Target, bacterial holo-[acyl-carrier-protein] synthase: MEITGLGSAIVECPRIGKMIQQYGEIFLIRVYREKELVFCQRRTRALEFFSSFWAAKEAVLNCLGFSGPGVSRTQVEIIMDRQGRPLVQLHGSAKLAAKKLGIADFMISLASCRTHATATVISLPGKAVSSRNRD

Starting design, a 64-residue minibinder: SDEEIFEAATQKILKKLRKMLEKKMDKLIAGIPEEDKKEVSDLIDETLEKNKKKLYKYFRKQLK

Predicted complex (target, then binder):
Amino acid sequence: MEITGLGSAIVECPRIGKMIQQYGEIFLIRVYREKELVFCQRRTRALEFFSSFWAAKEAVLNCLGFSGPGVSRTQVEIIMDRQGRPLVQLHGSAKLAAKKLGIADFMISLASCRTHATATVISLPGKAVSSRNRD
Amino acid sequence: SDEEIFEAATQKILKKLRKMLEKKMDKLIAGIPEEDKKEVSDLIDETLEKNKKKLYKYFRKQLK
């Protein structure tokens, strides 16, 4: 029974709101992919979703051991399925880093309220760990 | 029993995630009004409960 890593993040929703207010589209394009923008903008509580996606991206980057300016948050895509469950898709150098670390998948969970958003991430190894399915 | 093994592994991971989130919350605590602290703690609990279900399913698959 193995996992490959853990990540977490918590962010103040008003802080994300201030970034959107102050920088507008420049902030949004730097942080979110187009499909994420469409999803969040359509929500009644749009700021909570923007904040939870921001926290999710930070938690995934935490899990990969990334810090500093070399990795963009757009390399981590958050996808909500029809039941509202979050999934992670990686792009670019984040995808390569996950491969080098032996990460095949992520479990990600989000929660938010008016003032805060949280994310937790558990990274999972490749199929070699699940060989017991044959017995 | 297999359920006891899954529970122990799951609780170990959840305990570590809780400590990580609580450490981040402690860094914010000076800026959080007292009435909001319970709500943030409830968010941490909600996030961890969602992971609990996923971890049980994952560990069960690894043994089959």

The site lay mainly on the target's β-strands. The binder's first helix ran along target Met1 to Ile10, its second mostly covered target Met107 to Leu124, and both reached target Thr120 and Ile122. All structures and binding effects described here were predicted by computation, not measured. Substitutions were made in the binder, each time on the running best, and the contact partners named belong to the target.

The first mutant combined phenylalanine 6 to arginine, leucine 17 to proline and lysine 61 to isoleucine. Phe6 had touched target Met1, Leu17 had rested on Leu6, Thr120 and Ile122, and Lys61 had no stable partner. The combination was predicted to impair binding. The binder shifted, and of the new residues only Pro17 held a contact, with target Ile3. Proline probably distorted the first helix.

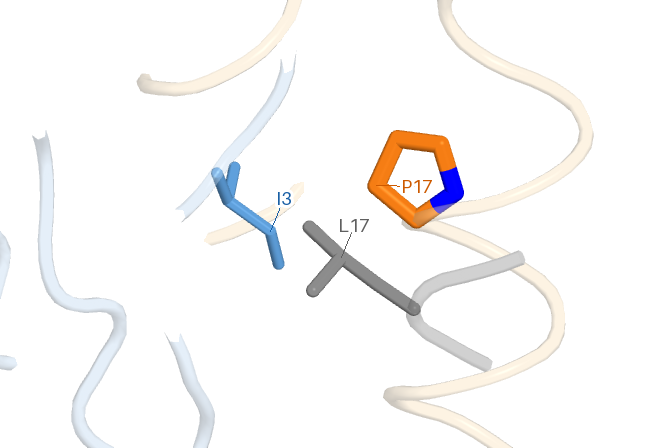
Leucine 17 to proline near target Ile3, with the old binder overlaid on the new pose (old side chain gray, new orange, target blue). These views use one predicted model apiece and draw its polar contacts as dashes; only those that persist from model to model count as bonds in the text.

Asparagine 51 to alanine removed a second-helix side chain that had hydrogen-bonded to target Ser109 and Thr120 and touched Ile122. By the model, this mutant was far more likely to bind, and it became the running best. Ala51 bonded to Ser109 through its backbone, while binder Leu43 and Thr47 gained target Ala117 and Ala119, respectively. A small, helix-favoring residue may have let the helix settle closer to the sheet.

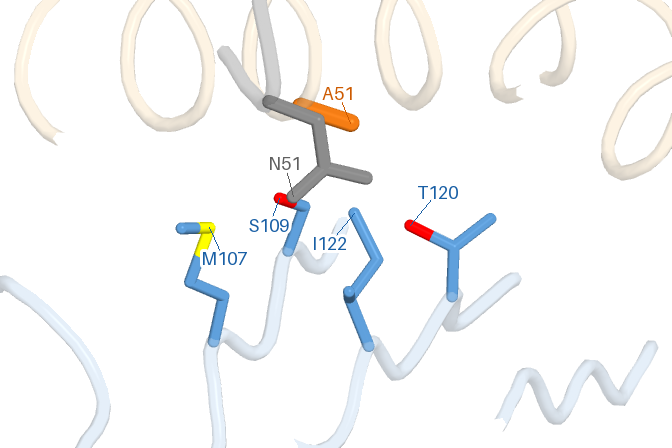
Asparagine 51 to alanine, with target Ser109, Thr120 and Ile122.

Threonine 47 to glutamine was paired with alanine 51 to tyrosine. Thr47, a turn from Ala51, had contacted target Ser109, Ala119 and Thr120 and hydrogen-bonded to Thr118. Predicted binding fell sharply. Both new residues formed additional hydrogen bonds, but binder Leu43 and Glu46 lost contacts, suggesting that the extra bulk propped the helix away from the strands.

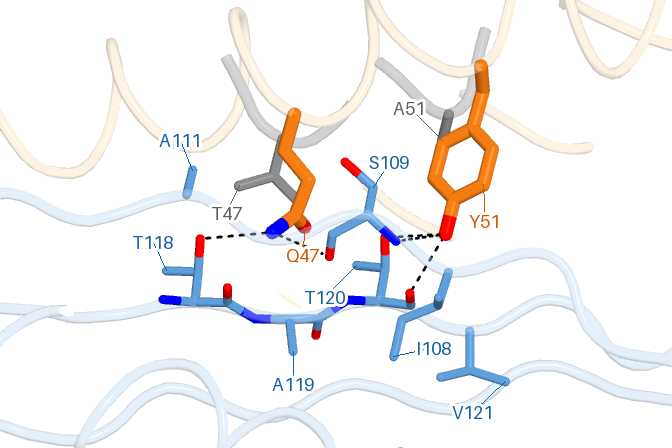
Threonine 47 to glutamine and alanine 51 to tyrosine, with target Ser109, Thr118 and Thr120.

Methionine 20 to valine, isoleucine 29 to glutamine and leucine 43 to tryptophan came together. Met20 had covered target Leu6, Gly7 and Ser8, Ile29 had no regular partner, and Leu43 had spanned Ala111 to Cys113 and His116 to Thr118. The model rated binding much less likely. The binder could not be placed reliably, so crowding by tryptophan remained only a possibility.

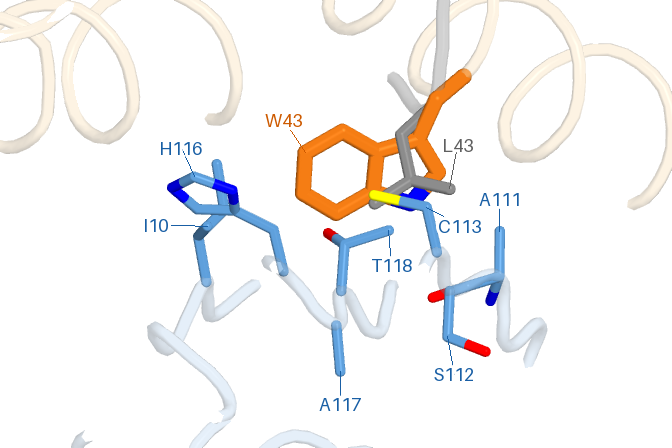
Leucine 43 to tryptophan, with target Ala111, Cys113 and His116.

Leucine 43 to serine and threonine 47 to isoleucine altered neighboring turns that had both met target Thr118. The pair was predicted to impair binding. Ile47 made broad contact, but Ser43 only grazed target Ala111, Ser112 and Thr118, and binder Ala51 lost its hydrogen bond. Reduced nonpolar packing at position 43 was a plausible cause.

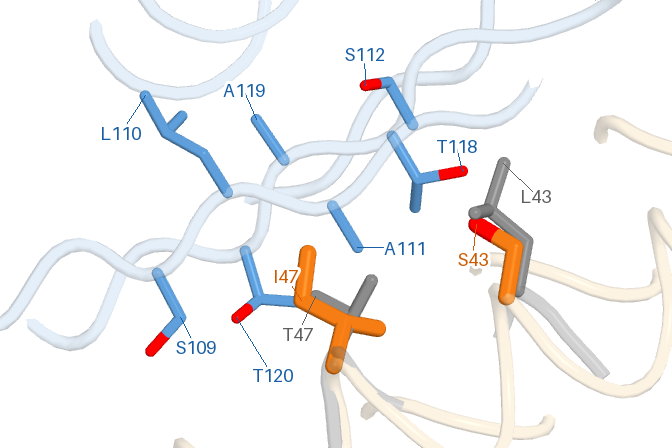
Leucine 43 to serine and threonine 47 to isoleucine, with target Ala111 and Thr118.

Leucine 17 to phenylalanine enlarged the residue facing target Leu6, Thr120 and Ile122, while glutamine 62 to lysine changed one without lasting contacts. Binding became far less likely in the model. Phe17 kept those partners and Lys62 brushed target Met1, but binder Met20 and Leu21 lost contacts, as though the ring had displaced its neighbors.

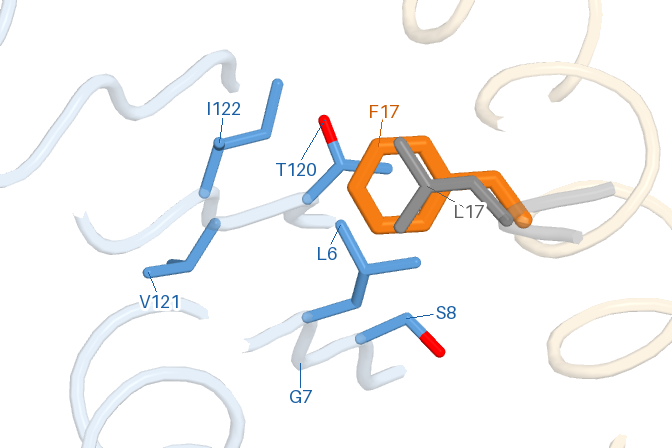
Leucine 17 to phenylalanine, with target Leu6, Thr120 and Ile122.

Leucine 21 to methionine replaced a side chain lying against target Ser8, Ile10 and Thr120. Predicted binding was essentially unchanged. Met21 traded Ser8 for Thr118, consistent with a position that accepted either similarly sized hydrophobic residue.

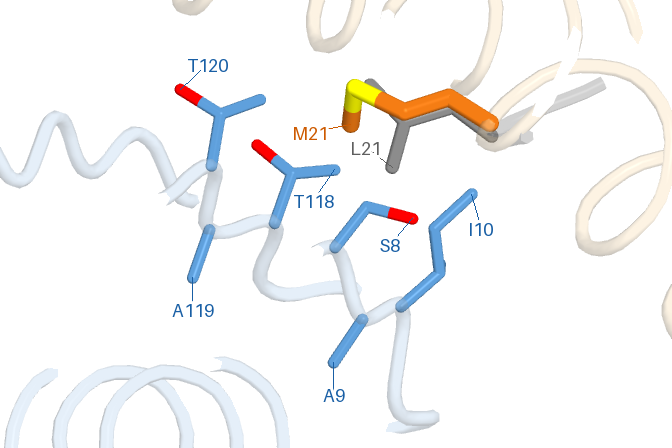
Leucine 21 to methionine, with target Ser8, Ile10 and Thr120.

Leucine 43 to valine and glutamate 46 to leucine changed two residues that had shared target Ala111. This mutant was about as likely to bind as the running best, by the model. Leu46 stayed on Ala111, and Val43 retained Ala111 to Cys113 and Thr118. Valine apparently preserved enough of the packing that serine had lost.

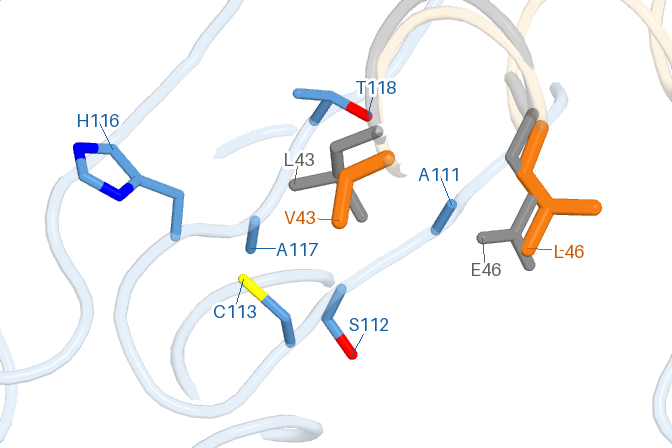
Leucine 43 to valine and glutamate 46 to leucine, with target Ala111 and Cys113.

Tyrosine 58 to lysine removed a ring that had touched target Met107 and Leu124 and hydrogen-bonded to the Glu2 backbone. The prediction hardly moved. Lys58 kept only Met107, implying that the other interactions were dispensable.

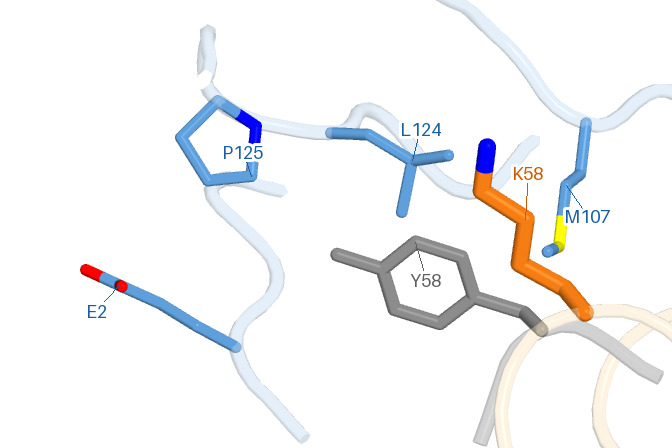
Tyrosine 58 to lysine, with target Glu2, Met107 and Leu124.

Leucine 28 to lysine introduced a charge where the first helix had met target Ile10 and Glu12. Modelled binding stayed about level. Lys28 merely skimmed these residues and target Glu58, so close packing at this edge seemed unnecessary.

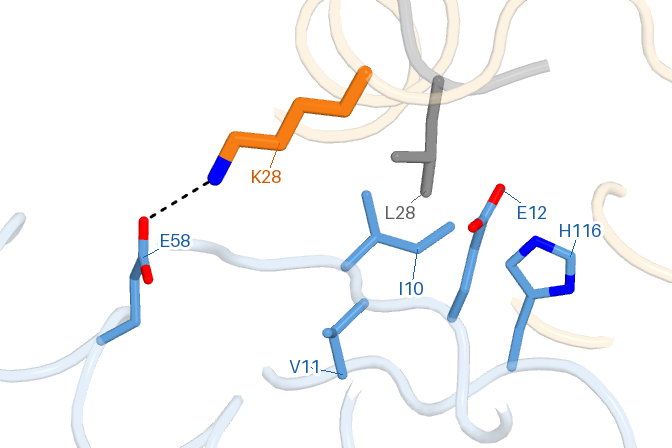
Leucine 28 to lysine, with target Ile10, Glu12 and Glu58.

Another mutant carried leucine 17 to arginine, methionine 20 to serine and glutamine 62 to tryptophan. Leu17 and Met20 had both covered target Leu6, whereas Gln62 had no consistent contact. The set was predicted to impair binding severely. No dependable complex emerged, perhaps because charged and small polar side chains were poor cover for a hydrophobic patch.

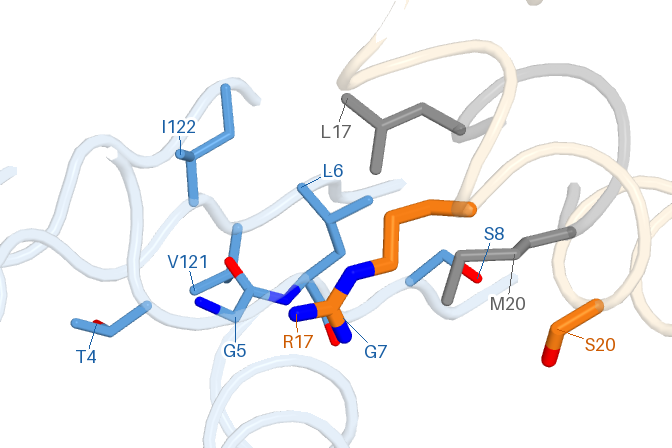
Leucine 17 to arginine and methionine 20 to serine, overlaid on the earlier pose, with target Leu6 and Ile122.

Methionine 20 to glutamine, over target Leu6 to Ser8, was joined by phenylalanine 59 to leucine, against target Met1. The model found this mutant much less likely to bind. Leu59 still reached Met1, but Gln20 made only glancing contacts. Since glutamine is close to methionine in size, its polarity was the likelier problem.

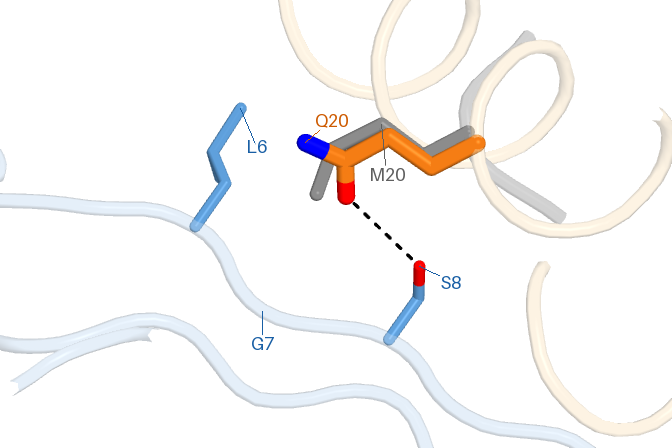
Methionine 20 to glutamine, with target Leu6, Gly7 and Ser8.

Isoleucine 13 to methionine accompanied threonine 47 to tryptophan. Ile13 had touched target Ile3, and Thr47 had sat against Ser109 and Thr118 to Thr120. A large loss of binding was predicted. The binder's placement became uncertain, possibly because tryptophan could not fit between helix and sheet.

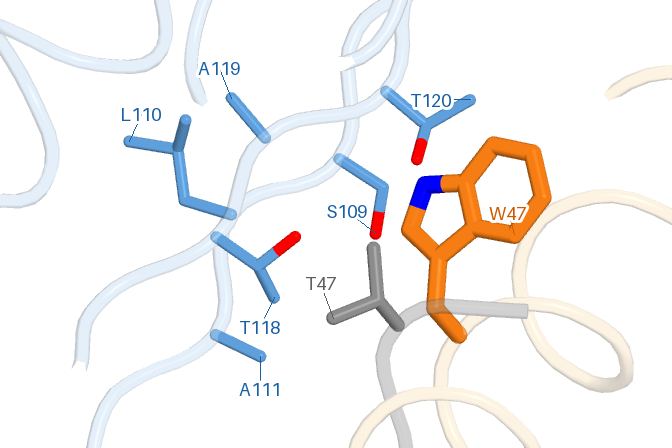
Threonine 47 to tryptophan, with target Ser109, Thr118 and Thr120.

Leucine 17 to phenylalanine recurred over target Leu6, now with leucine 28 to phenylalanine over Ile10 and Glu12. Together they were predicted to impair binding. Phe17 added target Val121, Phe28 kept only Glu12, and binder Leu21 again lost target Thr120. That repeated loss pointed to crowding by Phe17, although it was never tested alone.

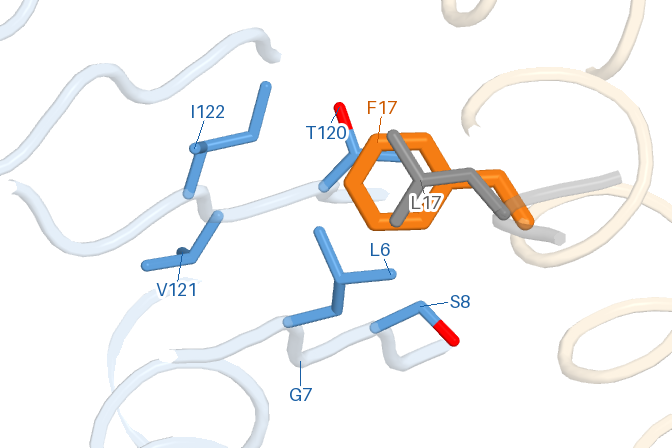
Leucine 17 to phenylalanine, with target Leu6, Thr120 and Val121.

Phenylalanine 6 to valine and lysine 64 to glutamine affected opposite ends of the chain, where neither residue had a persistent contact in the running best. The pair was predicted to improve binding, and both were carried forward. Val6 lightly touched target Met1, Gln64 stayed free, and binder Phe59 gained target Ile3. These small shifts did not clearly explain the gain.

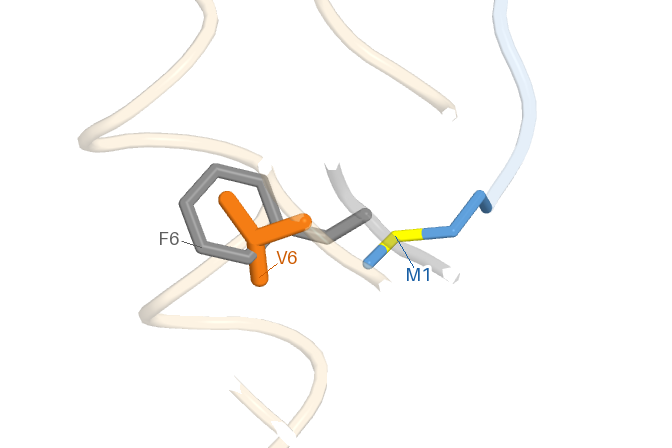
Phenylalanine 6 to valine, with target Met1.

Valine 40 to asparagine made a second-helix contact with target His116 polar. The mutant was less likely to bind, by the model. Asn40 hydrogen-bonded to His116, but binder Leu43 lost target Cys113 and binder Ile44 lost target Ile10. The new bond probably did not repay the lost packing and the cost of stripping water from the amide.

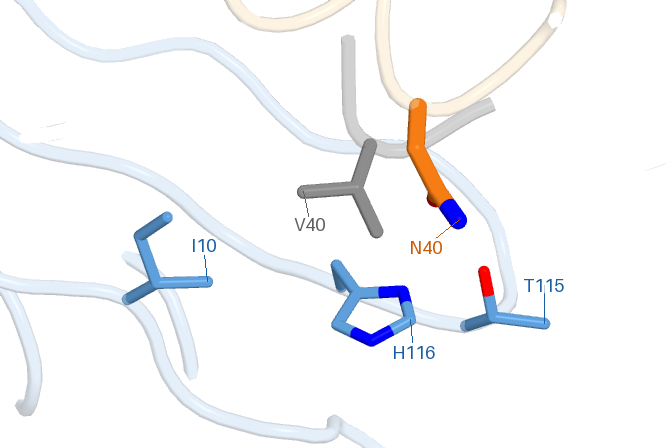
Valine 40 to asparagine, with target Ile10 and His116.

Lysine 16 to leucine, beside target Leu6, came with threonine 47 to leucine, which removed the hydroxyl bonded to target Thr118. The predicted effect was neutral. Leu16 kept Leu6, and Leu47 spread across target Ser109 to Ala111 and Thr118 to Thr120. Added nonpolar contact may have offset the missing bond.

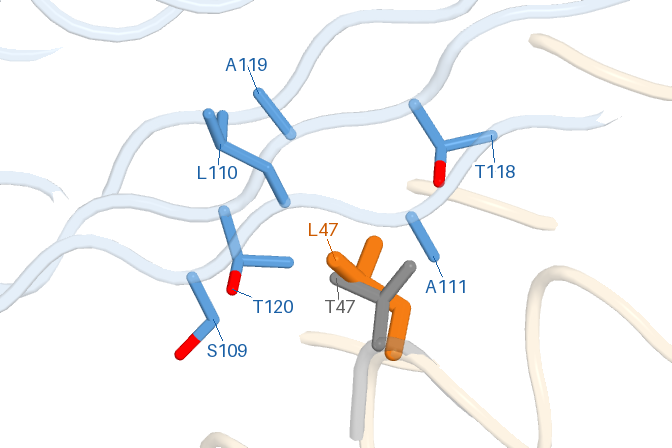
Threonine 47 to leucine, with target Ser109, Ala111 and Thr118.

Tyrosine 58 to threonine and phenylalanine 59 to tryptophan replaced adjacent rings, the former on target Met107 and Leu124, the latter on Met1 and Ile3. Computed binding weakened. Thr58 kept only Met107, Trp59 retained both partners, and binder Lys54 lost its hydrogen bond to the target Ile108 backbone. Because lysine had been tolerated at position 58, tryptophan's bulk or threonine's low helix propensity seemed likelier causes than losing tyrosine.

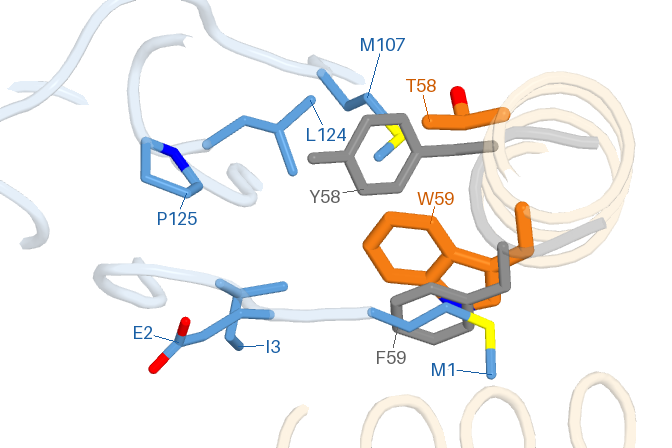
Tyrosine 58 to threonine and phenylalanine 59 to tryptophan, with target Met1, Ile3 and Met107.

Isoleucine 13 to valine, isoleucine 29 to leucine and isoleucine 32 to alanine were combined. Ile13 had rested on target Ile3, Ile29 had grazed His116, and Ile32, in the connecting loop, no longer had a stable partner. The model judged this mutant more likely to bind, making it the running best. Contacts at all three positions were unchanged and left the result unexplained.

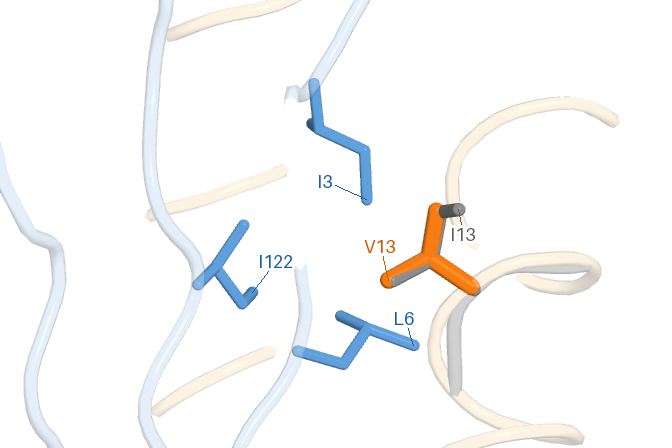
Isoleucine 13 to valine, with target Ile3, Leu6 and Ile122.

That mutant was the best design overall: SDEEIVEAATQKVLKKLRKMLEKKMDKLLAGAPEEDKKEVSDLIDETLEKAKKKLYKYFRKQLQ

It differed from the start by Val6, Val13, Leu29, Ala32, Ala51 and Gln64, had a confidently modelled interface, and was predicted to be far more likely to bind. Of these substitutions, only Ala51 had been tested alone.

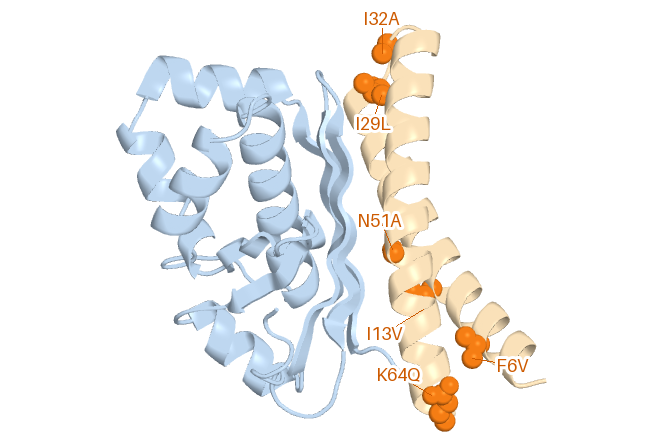
The final complex, with the target pale blue, the binder pale orange and side chains differing from the start as orange spheres.

Overall, the predictions favored two helices lying close to the target's sheet through modestly sized, mostly nonpolar side chains. The clearest preference was for alanine at binder position 51, opposite target Ser109. Along the same helix, they favored threonine or leucine at 47, leucine or valine at 43, and valine at 40 against target His116. On the first helix, they favored Leu17 and Met20 over target Leu6, on evidence from combined substitutions, and leucine or methionine at 21. Binder Phe59 was best retained near target Met1 and Ile3, whereas positions 28 and 58 tolerated lysine.

The predictions argued against aromatic residues at binder positions 17, 43, 47 and 51, proline at 17, and polar replacements at 17, 20, 40 and 43, although most of these appeared only alongside other substitutions. Extra hydrogen bonds did not improve predicted binding when neighboring residues lost their packing.